The nanobody studied here covers a helical surface of a YlbF family regulator from Latilactobacillus fuchuensis. That surface mixes aliphatic and aromatic side chains with amides and charged groups. All structures and binding effects described here are predicted by computation, and none has been measured.

Target sequence: MTEEKMLALEPAIVAELDRLTTLIQANQTVQRFQAIEQTVKQHPEIAQLQTDIEAAQKEAVQAVHYNKPNAARVDNQVADQLNQQLADNPLVQEYRAALYEANATLEYMTTYLQSQIDGLDE

Starting nanobody (VHH): QVQLQESGGGLVQAGGSLRLSCTASGRTFSIDAMGWFRQAPGKDREFVAAISWSGGSTDNAGSVKGRFTISRDNAKNTVYLQMNSLKPEDTAVYYCAAGTGPSLRSTLMVDYWGQGTQVTVSS

Structure prediction before any mutation:
Amino acid sequence: MTEEKMLALEPAIVAELDRLTTLIQANQTVQRFQAIEQTVKQHPEIAQLQTDIEAAQKEAVQAVHYNKPNAARVDNQVADQLNQQLADNPLVQEYRAALYEANATLEYMTTYLQSQIDGLDE
Amino acid sequence: QVQLQESGGGLVQAGGSLRLSCTASGRTFSIDAMGWFRQAPGKDREFVAAISWSGGSTDNAGSVKGRFTISRDNAKNTVYLQMNSLKPEDTAVYYCAAGTGPSLRSTLMVDYWGQGTQVTVSS
């Protein structure tokens, strides 16, 4: 059996090991996100920021509706400042990064599994 | 600053259809995704659907998959939610949402909210 035939068998084994590694990493990534999400939900200052942002944005829309452009500008500036406070919060930053990683990992797995299914149809 | 303006809510009979629109104005270049959340009385606001601003990639909540379709018109900075096969449990205030992050599945990813539009589905 030549080195090339042994290498051909090795690629099938390597592909299966890569598949298992990907599934394990995806589970760990989702579990990390779930833990961070639990932590964020228990922080009332984050919930209050979200409430305040929504309120300011609603006031801005009302100001536009009543043709009060100076009031709308001020309300939008308040909303922008509160959004910046939310974005600067370390727990929110960690949550957003973890969600991004979880979504990217799951998208990669879905694409990988579909390509393996398509290959079996050959 | 971004402003979201919703339209298209109303009363509809079960099994019927309704189309919601949301137009974004202002500094929209920072938005990565737009979509919809809904809130029934006494319940938490929940994700419905989202579409990427540039790529057209869509994401739908399991409870509306196959019945609701999100689409966009980039020329008008507008997203649409086509709601078919409506059920009484779809009754809620529907909020347009926009965010600068990679996902809109959580209210924590939402940077801008609309005022909401009432959708009522009667039997």

Residues are numbered sequentially along each chain, without an antibody numbering scheme.

In the starting model, the binder's CDR3 loop supplies most of the contacts. Its L108 sits among target V40, Q50, L86 and Y95, while its M109 lies against target R96 and L99. Binder S103, S106 and T107 hydrogen-bond to target N103, Y95 and Q50, respectively. The framework also takes part, including a salt bridge from binder R45 to target E54.

Each design is made from the best one so far, called the template, and compared with it.

## Design 1: G101R

With G101R in CDR3, the modelled interaction gets stronger. The glycine has no lasting contact with the target, whereas the arginine lies against target R96. Two positive charges close together look unfavorable, but arginine also has a long aliphatic stem and a flat guanidinium group that can stack against another. The added contact plausibly outweighs the repulsion. R101 enters the template.

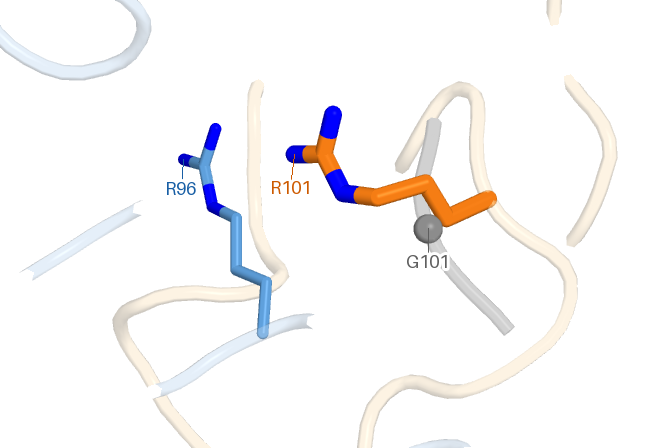
G101R beside target R96, with the old side chain in gray, the new one in orange and target residues in blue. Here and below, any dashes link polar atoms that lie close in one sampled model; the discussion ignores those that don't recur across predictions.

## Design 2: R101W

Changing the same position again, R101W, is predicted to be harmful. Tryptophan removes the like-charge pairing and touches target R96, A97 and Y100, which seems attractive locally. Elsewhere, however, binder Q1 loses target N76, and binder L108 loses its contact in the template with target I46. The rigid ring may gain its contacts at the expense of the fit elsewhere. The template keeps arginine.

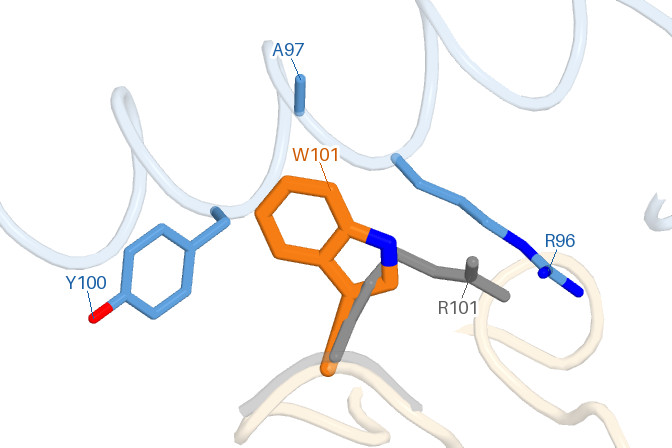
R101W with target R96, A97 and Y100, the old binder laid onto the new pose.

## Design 3: S103Y/R105P/L108Y

The CDR3 combination S103Y/R105P/L108Y scores far below the template. The complex cannot be placed with confidence, so there are no new contacts to interpret. In the template, binder S103 and R105 only graze target N103, while L108 nestles among target I46, Q50, L86 and Y95. Tyrosine might crowd that site, and proline might distort the loop, but their effects cannot be separated. All three substitutions are dropped.

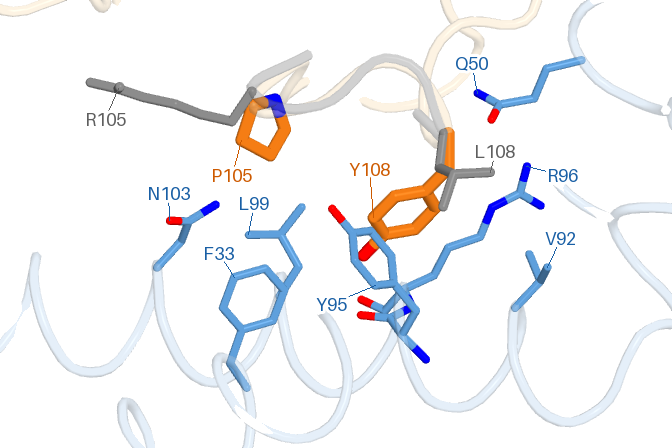
L108Y and R105P laid onto the earlier design's pose, with target residues including Q50, Y95, R96, L99 and N103.

## Design 4: T107S

T107S, in CDR3, has a strongly negative predicted effect. The threonine holds target Q50 through both side-chain and backbone hydrogen bonds, and the serine variant yields no reliable binding geometry. Serine retains the hydroxyl but lacks the methyl group. One inference is that threonine's branching helps orient the hydroxyl and the local backbone. T107 stays.

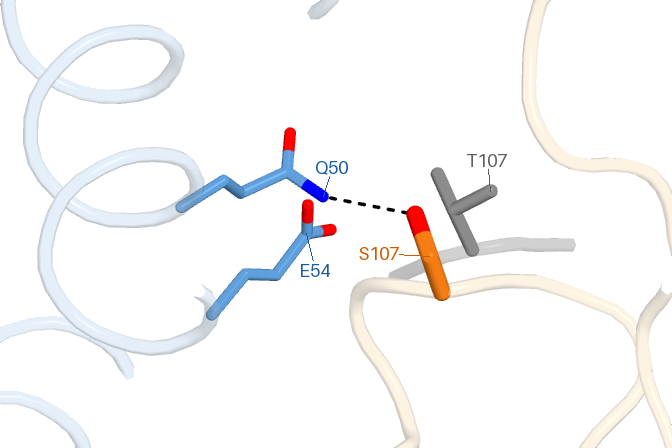
T107S with target Q50 and E54.

## Design 5: S103F

For S103F, also in CDR3, the predicted effect is positive. The template's serine makes only a marginal contact with target N103, while phenylalanine rests against target L99 and Y100. A leucine and a tyrosine offer nonpolar surface that suits an aromatic ring, which probably explains the gain. It also shows that a larger residue can fit at this position, despite the outcome of design 3. F103 is carried forward.

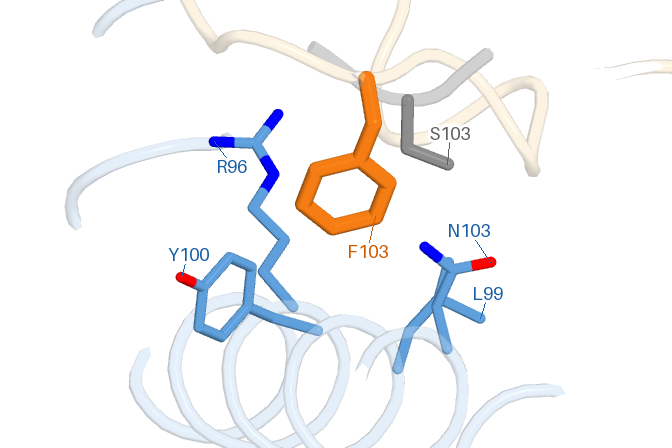
S103F with target R96, L99, Y100 and N103.

## Design 6: S106T

The CDR3 substitution S106T is predicted to be severely damaging. Serine sits against target Y95 and hydrogen-bonds to it, but threonine loses both interactions and merely brushes target L99. The binder shifts, its F103 leaves target Y100, and its T107 loses the backbone hydrogen bond to target Q50. There seems to be little room for an extra methyl group here, so S106 is retained. Together with design 4, this shows that neighboring positions can have opposite preferences between serine and threonine.

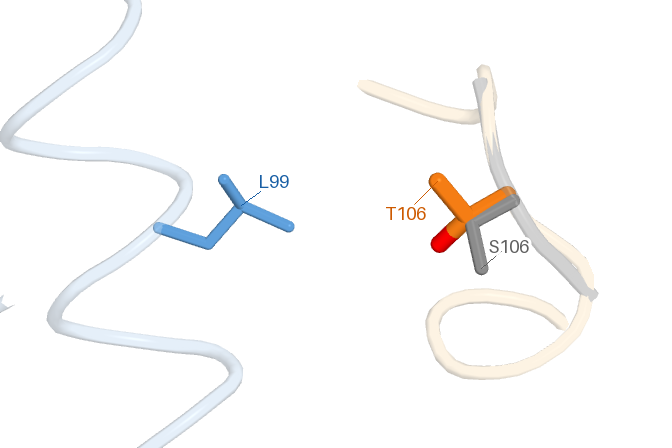
S106T with target L99, the old binder laid onto the new pose.

## Design 7: F29S/T100G

Pairing F29S in CDR1 with T100G in CDR3 is predicted to be helpful. Neither position touches the target consistently, before or after, so the contacts do not explain the result. Glycine could let CDR3 settle differently, but this is conjecture, and neither substitution is tested alone. Both join the template.

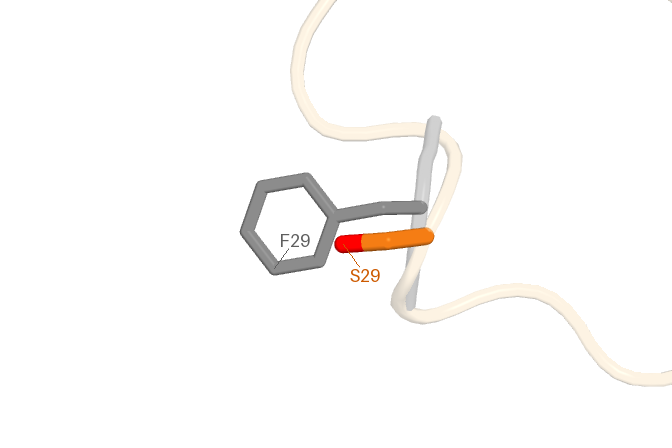
F29S, with no target residue near enough to be drawn.

## Design 8: M109L

When CDR3 receives M109L, the modelled interaction gets much weaker. Methionine and leucine both lie against target R96 and L99, so the contact partners do not account for the loss. Shape may matter, since an unbranched, flexible methionine can follow a surface that a branched leucine fits less closely. The template keeps M109.

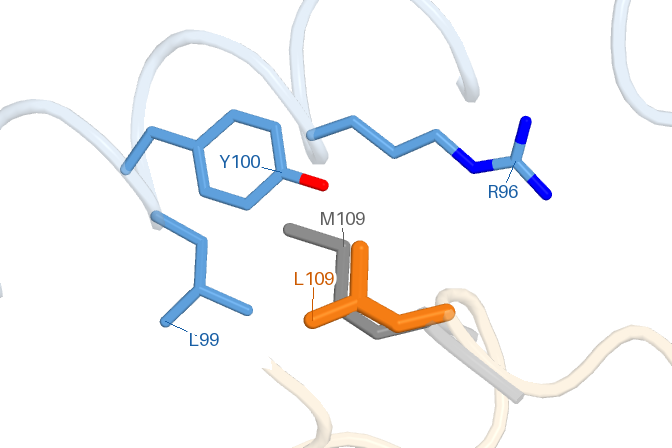
M109L with target R96, L99 and Y100.

## Design 9: D32E/G55D/L104V

D32E/G55D/L104V, spread over CDR1, CDR2 and CDR3, scores above the template. Binder positions 32 and 55 make no persistent target contact in either form. Nor does L104, but the smaller V104 settles against target L99, Y100 and N103.

The neighboring contacts change too. Binder P102 and M109 gain contact with target Y100, while binder F103 gives up its packing against target L99, Y100 and N103. Valine thus takes over the patch that phenylalanine had covered. This rearrangement is a plausible source of the gain, although no design isolates L104V from the two acidic substitutions. All three are kept.

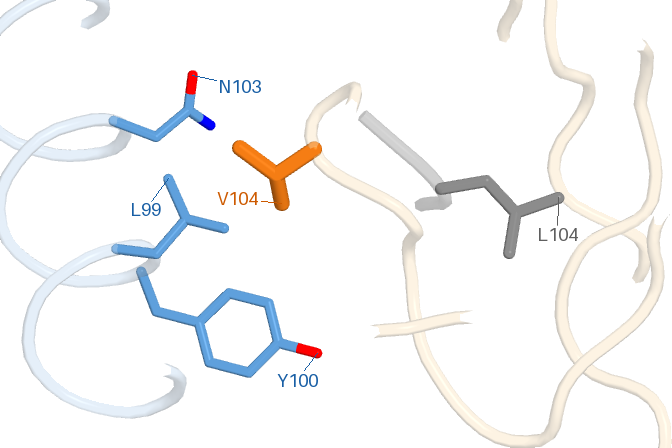
L104V with target L99, Y100 and N103, the old binder laid onto the new pose.

## Design 10: R101Y/L108N

The predicted effect of R101Y/L108N, both in CDR3, is heavily negative. The template's R101 lies along target R96 and Y100, and its L108 fits against target Q50, L86 and Y95. The variant has no trustworthy modelled placement. Asparagine would put a polar amide in a largely nonpolar site, and tyrosine might share the difficulty of tryptophan at 101. Either or both could be responsible, and neither is adopted.

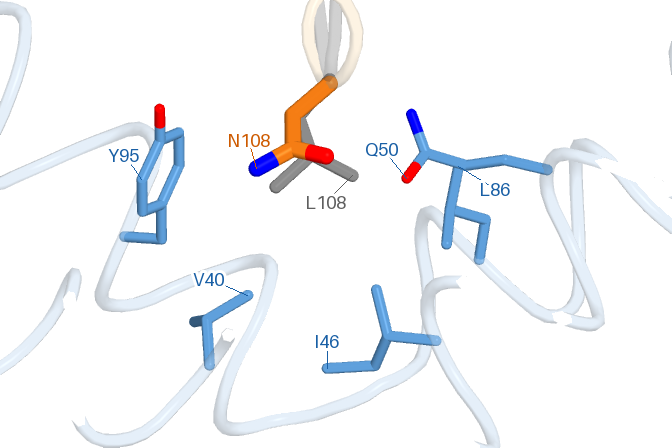
L108N laid onto the earlier design's pose, with target V40, I46, Q50, L86 and Y95.

## Design 11: S54R

S54R, in the binder's CDR2, makes the modelled interaction weaker. Neither serine nor arginine forms a stable contact with the target, which leaves the loss without a direct structural explanation. The binder keeps S54.

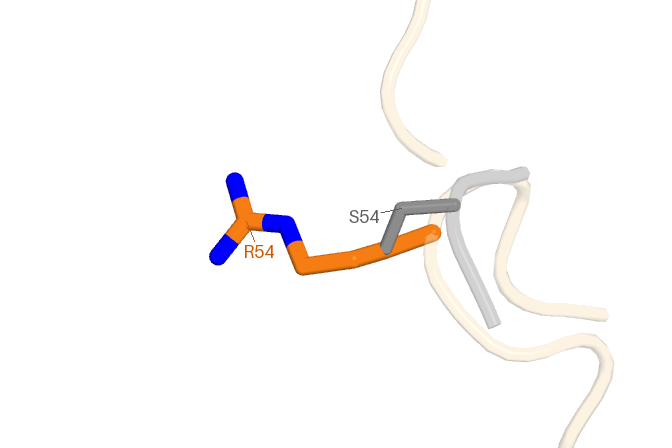
S54R, with no target residue within drawing range.

## Design 12: S52N/R105G

Combining S52N in CDR2 with R105G in CDR3 is predicted to be advantageous. Both positions lack sustained target contacts in the template and in the variant. Removing a positive charge or freeing the CDR3 backbone might help, but the contacts offer no evidence, and S52N could equally contribute. The pair passes into the template.

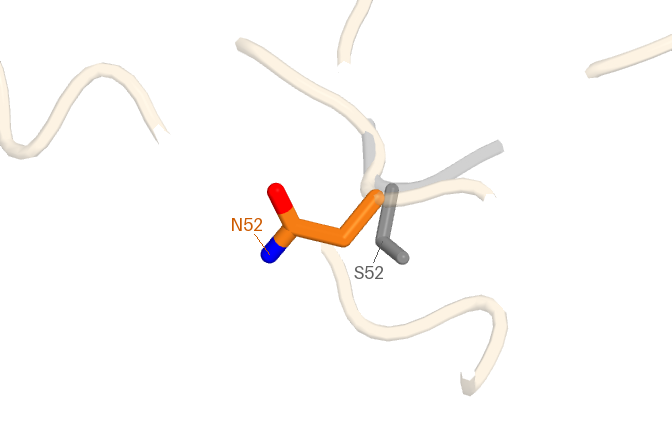
S52N, with no target residue close enough to appear.

## Design 13: R101G/F103N/G105R

R101G/F103N/G105R, which restores two starting CDR3 residues and changes a third position, scores far below the template. Glycine gives up the contacts of binder R101 with target R96 and Y100. At binder position 103, a glancing contact with target L99 becomes one with target N103, and the restored R105 only skims target L99.

The losses spread along the loop: binder P102 loses its backbone hydrogen bond to target Y100, and binder V104 leaves target L99 and Y100. This suggests that the segment works as a unit, though the blame cannot be assigned to one substitution. The template is unchanged.

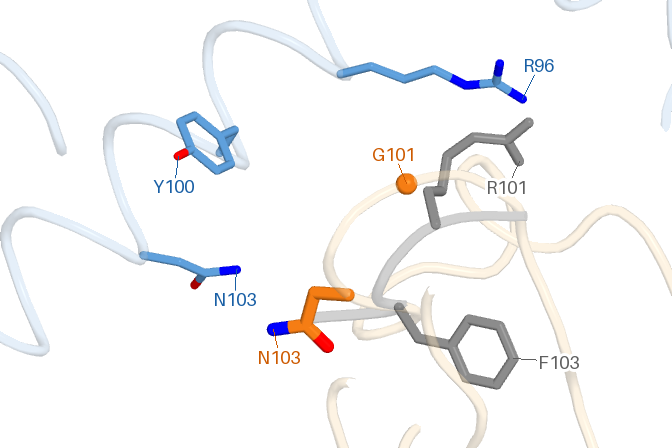
R101G and F103N with target R96, Y100 and N103.

## Design 14: L108F

On its own, L108F in CDR3 is predicted to be harmful. Like leucine, phenylalanine contacts target Q50 and Y95 and keeps the backbone hydrogen bond to target R96. It also reaches target V40 and I46, but it loses target L86, and the adjacent binder T107 loses a hydrogen bond to target Q50. The site apparently admits a larger hydrophobic group only by disturbing the surrounding fit. L108 remains.

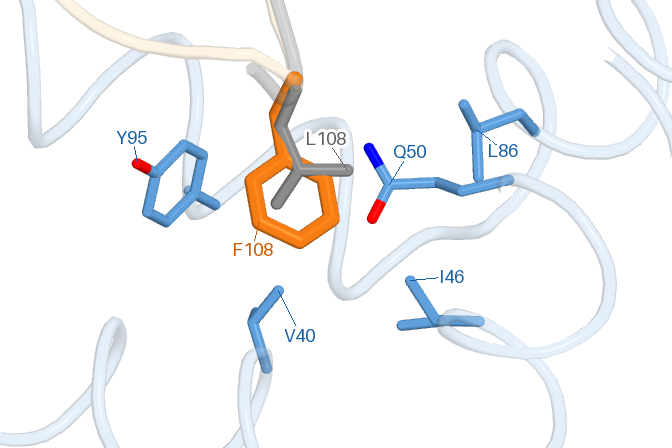
L108F with target V40, I46, Q50, L86 and Y95.

## Design 15: Y112S

With Y112S at the end of CDR3, the modelled interaction gets far weaker. The tyrosine only lightly touches target Q57 and D80, and serine keeps a faint contact with Q57. Larger changes occur further along the loop, where binder R101 leaves target R96 and Y100, and binder P102 gains contact with target L99 and N103. Y112 may therefore support the loop's conformation more than it grips the target. The substitution is discarded.

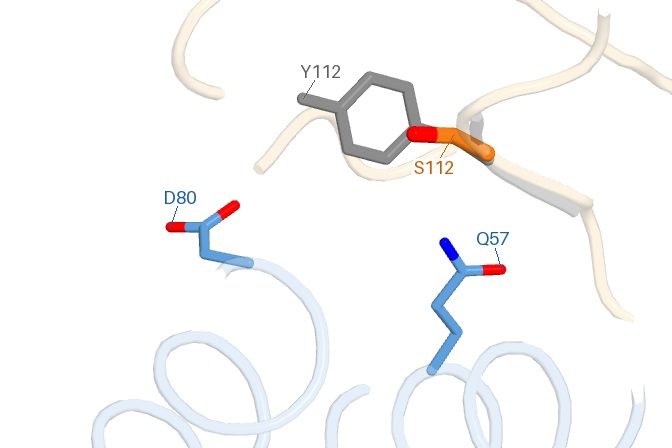
Y112S with target Q57 and D80.

## The resulting nanobody

Design 12 is the best overall. It carries F29S/D32E/S52N/G55D/T100G/G101R/S103F/L104V/R105G, has a confidently modelled interface, and scores far above the starting nanobody.

Final sequence: QVQLQESGGGLVQAGGSLRLSCTASGRTSSIEAMGWFRQAPGKDREFVAAINWSDGSTDNAGSVKGRFTISRDNAKNTVYLQMNSLKPEDTAVYYCAAGGRPFVGSTLMVDYWGQGTQVTVSS

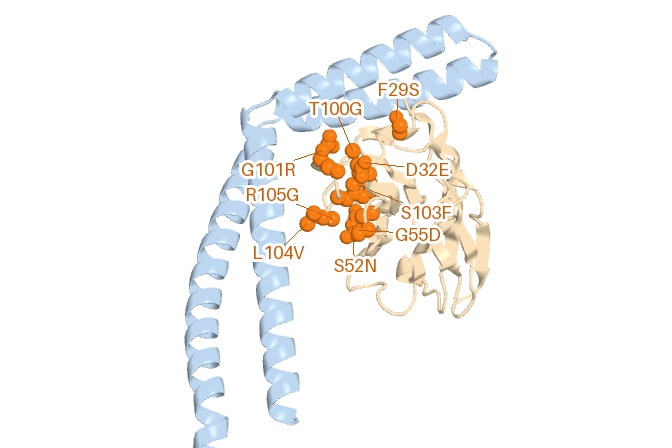
The whole final complex, with the target in pale blue, the binder in pale orange and side chains that differ from the start as orange spheres.

## What the predictions favor

The predictions favor a closely fitted CDR3 segment at binder positions 106 to 109. It needs a small serine at 106 to hydrogen-bond to target Y95, and threonine at 107 for target Q50. Leucine suits 108, among target Q50, L86 and Y95, and flexible methionine suits 109, across target R96, L99 and Y100.

Next to this segment, the target patch from R96 to N103 favors side chains that cover its nonpolar surface. Binder R101 does so despite its charge, joined by P102 and a compact V104. Phenylalanine at 103 is predicted to help when introduced, although it later makes little direct contact.

On the other side, the final model retains the salt bridge from binder R45 to target E54, and backbone hydrogen bonds involving binder D111 and W113 with target Q57. These positions are never varied, so their preferences are unknown.

The predictions argue against even conservative swaps at binder 106, 107 and 109, against tryptophan at 101 or phenylalanine at 108, and against trimming Y112 to serine or placing arginine at 54. Across these designs, they favor covering the target's L99 and Y100 while leaving the fit around its Q50 and Y95 undisturbed.